Side-chain replacements in a nanobody directed against a cyclase

The site considered here, on a cyclase, offers a binder little charge to pair with. It consists of proline-rich loops and a short stretch of helix, and most of its side chains are nonpolar. The chemical problem is to cover an uneven, greasy surface closely without crowding it or stranding polar groups away from water. The binder is a nanobody (VHH) of 113 residues, numbered sequentially along its chain and not by an antibody scheme. No binding measurements enter this account; every structure and every effect is a prediction.

Target sequence: MSLETNKELIRRFYTEIDAGNIDALDELVDENYLDHSPAPFPGLEASGREGLKQEFRLFWEATPGTHRIEDQVAEGDKVVTRLLCSGTHTGDLPGIPATGNRMEMTATVIHRIENGRIAEKWSDKDVLAMLQQLGVIPAATR

Starting nanobody: QVQLQESGGGLVQAGGSLRLSCAASGNISDLFLIGWYRQAPGKEREFVAAILSSGELLYADSVKGRFTISRDNAKNTVYLQMNSLKPEDTAVYYCASAFPKYWGQGTQVTVSS

Each mutant carries one replacement in the nanobody and is compared with the parent sequence, meaning the best design at that point. The starting nanobody is the first parent.

S54Y is predicted to leave the binder with a looser hold on the target than the parent sequence has. Ser54, in CDR2, rests against Pro40 of the target. The tyrosine mutant cannot be placed with confidence, so its contacts are unknown, but a large ring may not fit where serine lies so near the target loop.

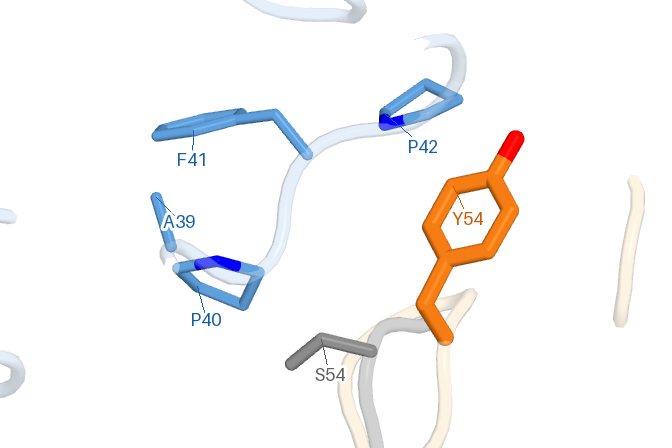
S54Y beside target Ala39, Pro40, Phe41 and Pro42, with the old side chain gray, the new one orange and target residues blue, as in all close-ups. Only one of the repeated predictions is pictured each time, with dashes for its possible hydrogen bonds; the description keeps to bonds found in a majority of the models.

The binder is next changed by F99T, with no net effect on computed binding. Phe99, in CDR3, lies against the target's Ile96, Pro97 and Val136, whereas threonine reaches only Gly95. That these contacts can be given up at no evident cost suggests that the ring contributes little overall. The parent sequence is retained.

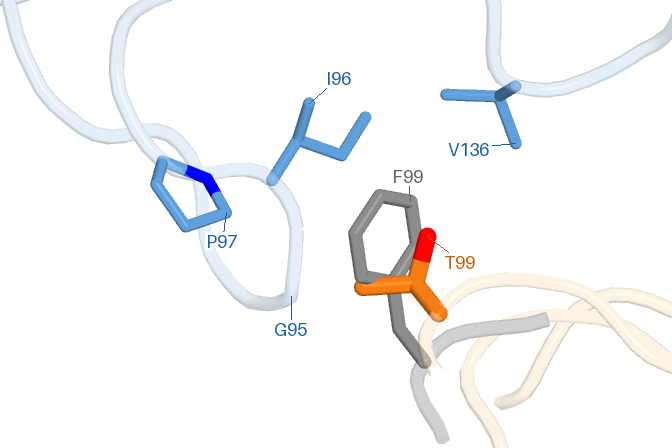
F99T with target Gly95, Ile96, Pro97 and Val136.

The sequence containing S53R is predicted to bind more loosely. Ser53 of CDR2 only grazes target Pro42. Arginine makes fuller contact with that proline but finds no partner for its charge, which may cost more than the added contact returns.

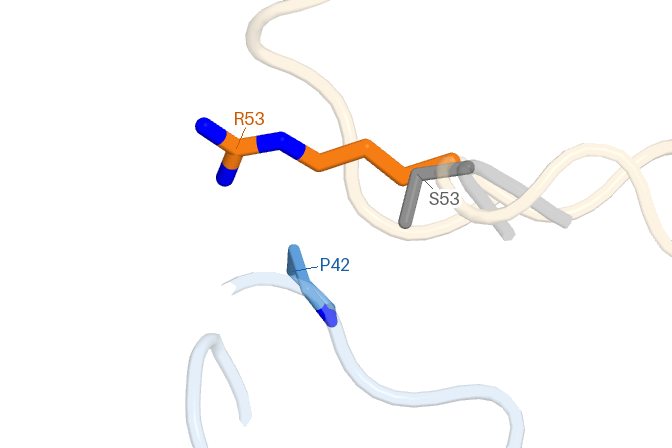
S53R next to target Pro42.

The F32L mutant's modelled grip on the target is looser than before. Phe32, in CDR1, sits among the target's Phe41, Ile96, Leu131 and Val136. Leucine loses Leu131, keeps the others and adds Pro42, while binder Ser53 gains a hydrogen bond to the backbone of target Pro40. The gains evidently do not compensate, perhaps because a broad ring fills this nonpolar space better.

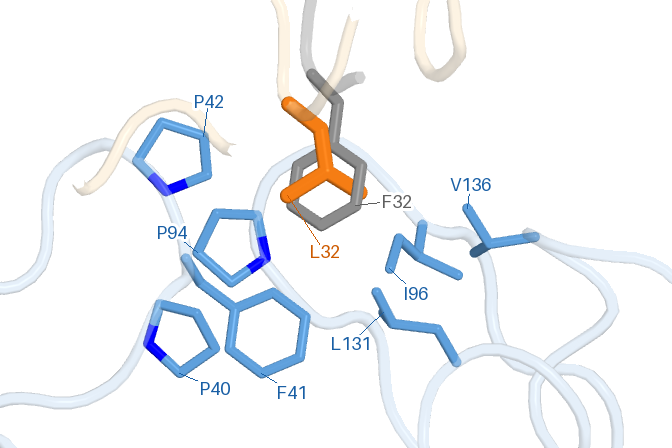
F32L among target Pro40, Phe41, Pro42, Pro94, Ile96, Leu131 and Val136.

For E56F, predicted binding improves relative to the parent sequence. Glu56, in CDR2, makes only glancing contact with target Pro40 and Val127, neither of which can pair with a carboxylate. Phenylalanine settles against both and extends to Pro38. Aromatic faces associate well with proline rings, so the gain plausibly comes from exchanging an ill-matched charge for a complementary surface. This mutant becomes the parent sequence.

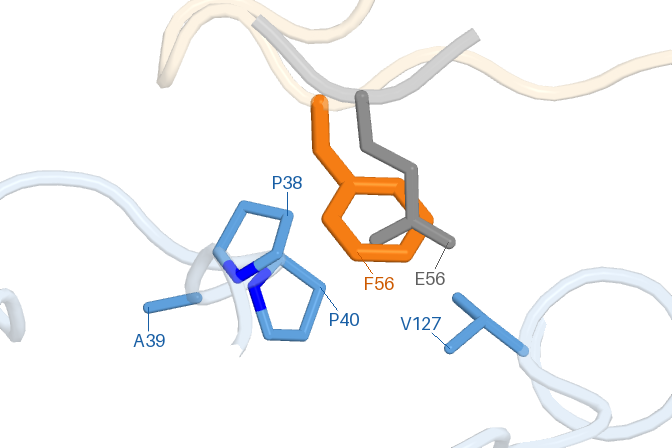
E56F with target Pro38, Ala39, Pro40 and Val127.

With F32Y, computed binding to the target is lower. In the new parent, Phe32 touches target Phe41, Gly95, Ile96 and Val136. Tyrosine keeps all but Phe41 and forms a hydrogen bond to the backbone of Pro40, while binder Ser54 loses its own bond to that backbone. The hydroxyl thus appears to trade one hydrogen bond for another at the expense of an aromatic contact.

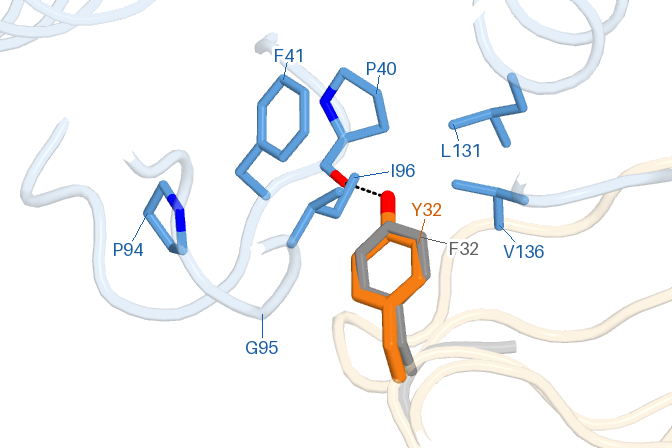
F32Y among target Pro40, Phe41, Pro94, Gly95, Ile96, Leu131 and Val136.

L58F leaves the predicted hold on the target far looser than that of the parent sequence. Leu58, in CDR2, meets Val127 and Leu128 on the target helix. No reliable bound arrangement emerges for the mutant. A helix has little give, and a rigid ring may be unable to occupy the space that suits a branched leucine.

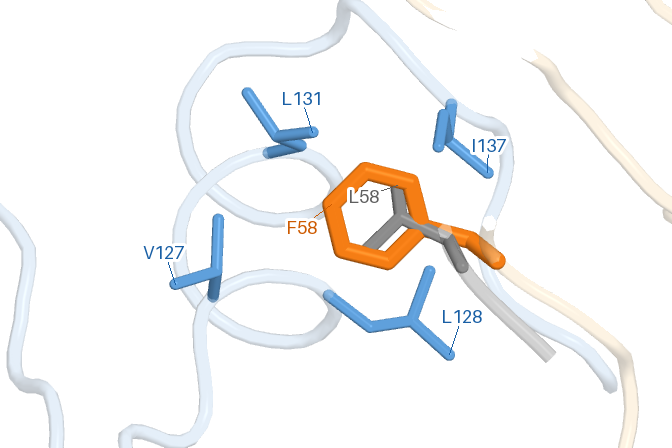
L58F near target Val127, Leu128, Leu131 and Ile137.

The binder is again changed by F32L, now in the presence of Phe56, and predicted binding is impaired. Of the target residues touched by Phe32, leucine keeps only Ile96, giving up Phe41, Gly95 and Val136. Binder Phe99 also loses contact with target Pro97. Leucine falls short in both backgrounds, which supports the inference that the ring is needed to span the gap between the target loops.

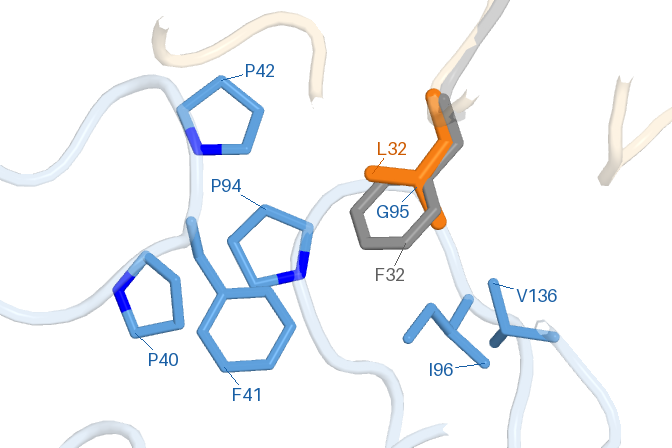
F32L in the Phe56 background, with target Pro40, Phe41, Pro42, Pro94, Gly95, Ile96 and Val136.

The sequence containing L58Y is expected to bind far more loosely. The parent's leucine lies against target Val127 and Leu128, and the tyrosine mutant has no trustworthy placement on the target. Since phenylalanine fares similarly, the likely difficulty is the bulk and shape of the ring rather than the hydroxyl.

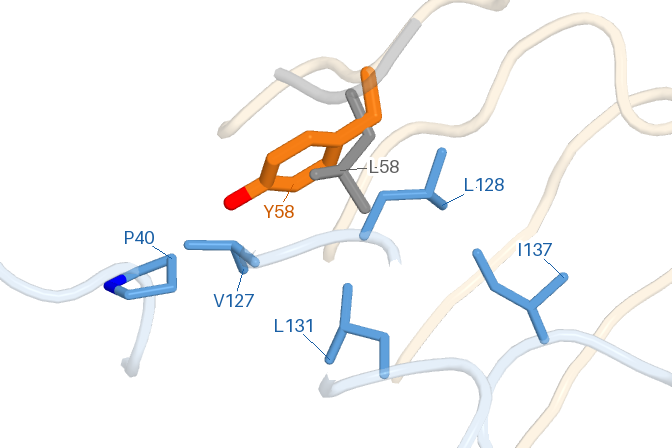
L58Y near target Pro40, Val127, Leu128, Leu131 and Ile137.

The L31F mutant's predicted grip is tighter than before. Position 31 lies in CDR1, and neither leucine nor phenylalanine there touches the target consistently, so the contacts do not explain the result. An effect on the loop that presents the neighbouring Phe32 is conceivable but not demonstrated. The replacement joins E56F in the parent sequence.

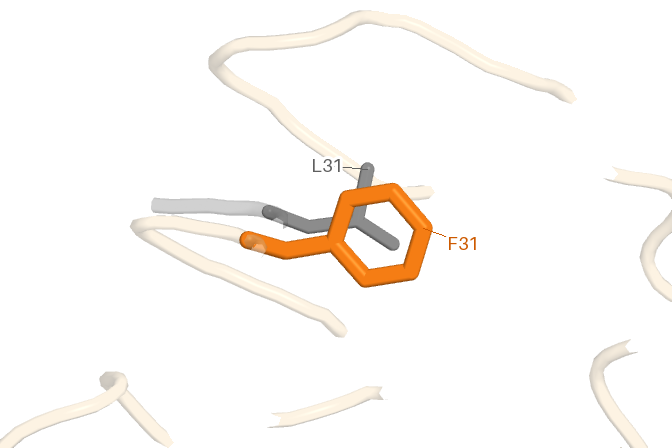
L31F, with no target residue close enough to be drawn.

For L52M, computed binding deteriorates relative to the parent sequence. Leu52, in CDR2, bridges Pro40 in a target loop and Leu131 in the helix. Methionine touches the same residues, and binder Glu44 gains a contact with target Ala140, so no lost partner accounts for the decline. The unbranched, more flexible chain may fit less snugly or cost more to immobilize.

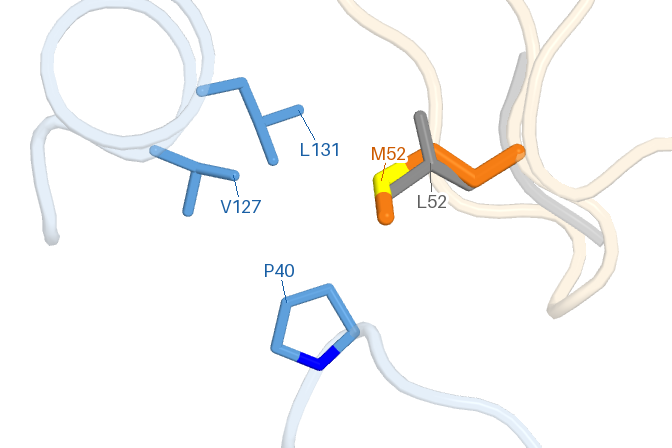
L52M with target Pro40, Val127 and Leu131.

With F99L, predicted binding to the target is higher. Leucine keeps the CDR3 contacts with target Ile96 and Val136 and relinquishes Pro97. A compact aliphatic group may sit against these branched side chains more comfortably than a ring does, while still reaching them as threonine does not. The parent sequence now carries E56F, L31F and F99L.

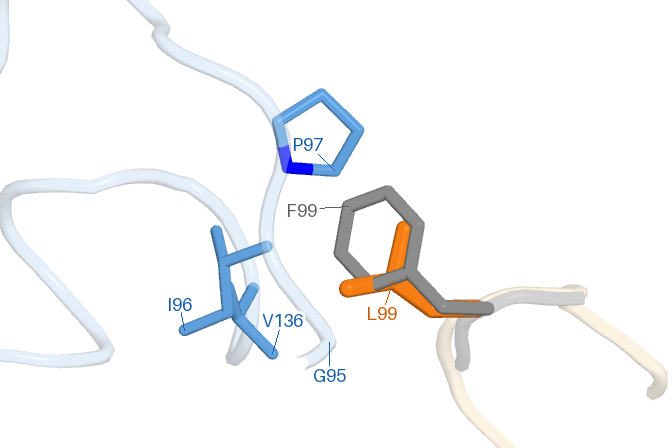
F99L with target Gly95, Ile96, Pro97 and Val136.

A98Y leaves the modelled hold on the target far looser than the parent's. Ala98, in CDR3, touches target Val136. Tyrosine does so too, but the adjacent binder residue, Leu99, loses both Ile96 and Val136. The large side chain probably props this part of CDR3 away from the surface, where a methyl group allows close approach.

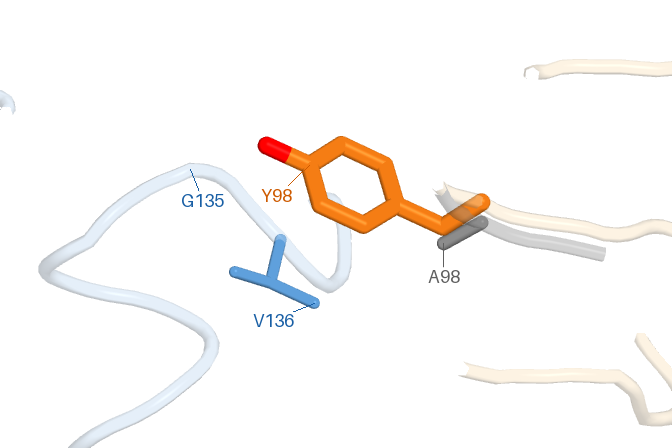
A98Y beside target Gly135 and Val136.

The binder is changed by L52F, and the computed consequence is impaired binding. Phenylalanine meets target Pro40 and Leu131 just as leucine does, so the identity of the partners offers no explanation. Taken with methionine, the result suggests that the space between loop and helix selects for shape as well as nonpolar character.

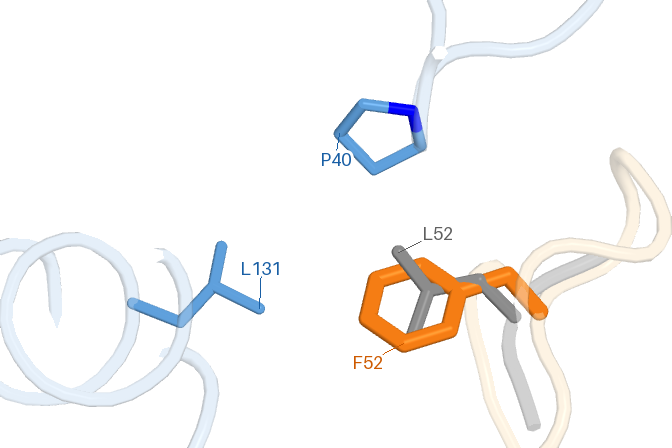
L52F with target Pro40 and Leu131.

The sequence containing L99I is predicted to bind about as tightly as the parent. Isoleucine preserves the contacts of leucine with target Ile96 and Val136. This position seems to accept an aliphatic group of this size wherever it branches. With no clear gain, Leu99 stays.

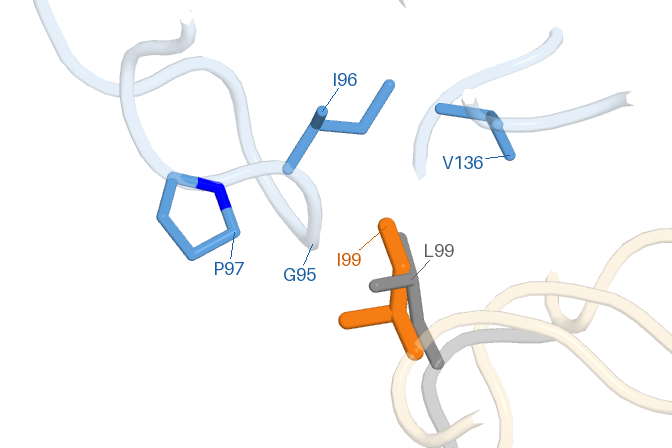
L99I with target Gly95, Ile96, Pro97 and Val136.

The L52Y mutant's predicted grip is far looser than before. Leucine lies between target Pro40 and Leu131, whereas the tyrosine mutant yields no dependable model of the complex. Tyrosine presumably shares the poor fit of phenylalanine and adds a hydroxyl that is hard to satisfy in nonpolar surroundings.

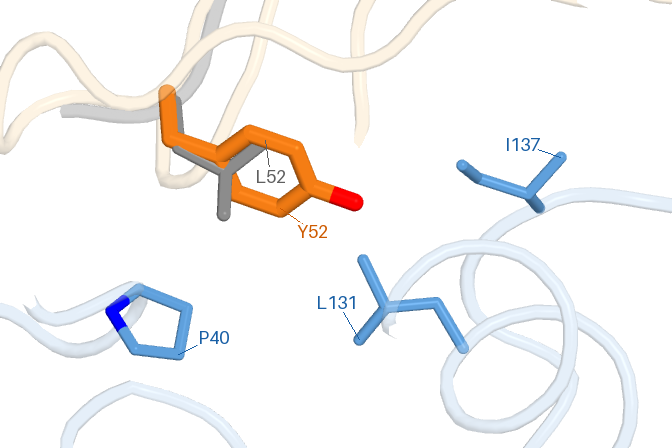
L52Y laid onto the pose of the earlier design, with target Pro40, Leu131 and Ile137.

For S53D, predicted binding deteriorates relative to the parent sequence. The light contact of serine with target Pro42 disappears, and aspartate finds no persistent partner. Binder Phe32 also loses contact with Pro42. Arginine is likewise unfavorable here, which suggests that a small neutral residue suits this spot better than a charge of either sign.

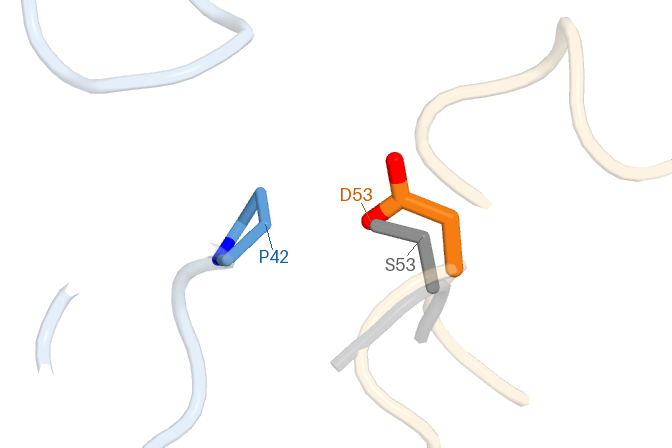
S53D next to target Pro42.

The best design overall carries L31F, E56F and F99L. It is predicted to bind far better than the starting nanobody, and its interface is modelled with confidence.

Final nanobody: QVQLQESGGGLVQAGGSLRLSCAASGNISDFFLIGWYRQAPGKEREFVAAILSSGFLLYADSVKGRFTISRDNAKNTVYLQMNSLKPEDTAVYYCASALPKYWGQGTQVTVSS

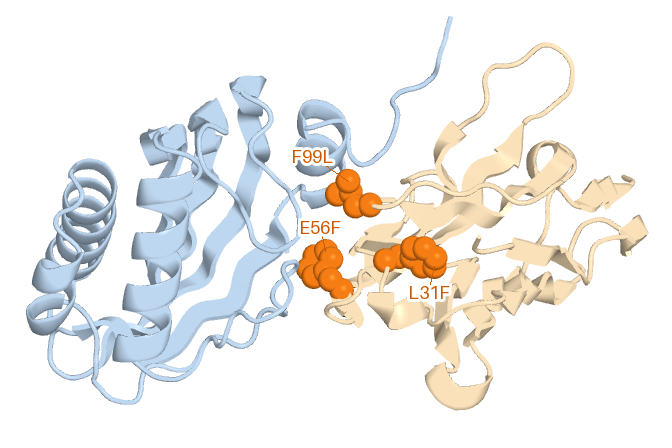
The whole final complex, with the target pale blue, the binder pale orange and the side chains that differ from the start as orange spheres.

For this target, the predictions favor a largely nonpolar binding surface with side-chain size matched to each position. In CDR1 they favor phenylalanine at 32, which in the final model touches target Phe41, Pro42, Gly95, Ile96, Leu131 and Val136, and phenylalanine at 31, for reasons the contacts leave open. In CDR2 they favor an aromatic face at 56, over target Pro38, Pro40 and Val127, and leucines at 52 and 58 against the helix. Serine is preferred to the alternatives tried at 53 and 54, and Ser54 hydrogen-bonds to the backbone of target Ala39 and Pro40. In CDR3 they favor alanine at 98, against target Val136, and leucine or isoleucine at 99, against Ile96 and Val136.

The rest of the modelled interface comes from binder positions that are not varied here, so their preferences remain unknown. Leu33 and the framework residues Tyr37 and Phe47 together cover target Leu128, Val136, Ile137 and Pro138, and binder Glu44 hydrogen-bonds to the backbone of target Arg142.

The predictions disfavor rings at 58 and tyrosine at 52 or 98 most strongly. They also argue against methionine or phenylalanine at 52, tyrosine at 54, leucine or tyrosine at 32, and charged residues at 53, and they rate glutamate below phenylalanine at 56. Added nonpolar bulk appears to pay where it covers poorly matched target surface, and to cost where a smaller side chain already fits.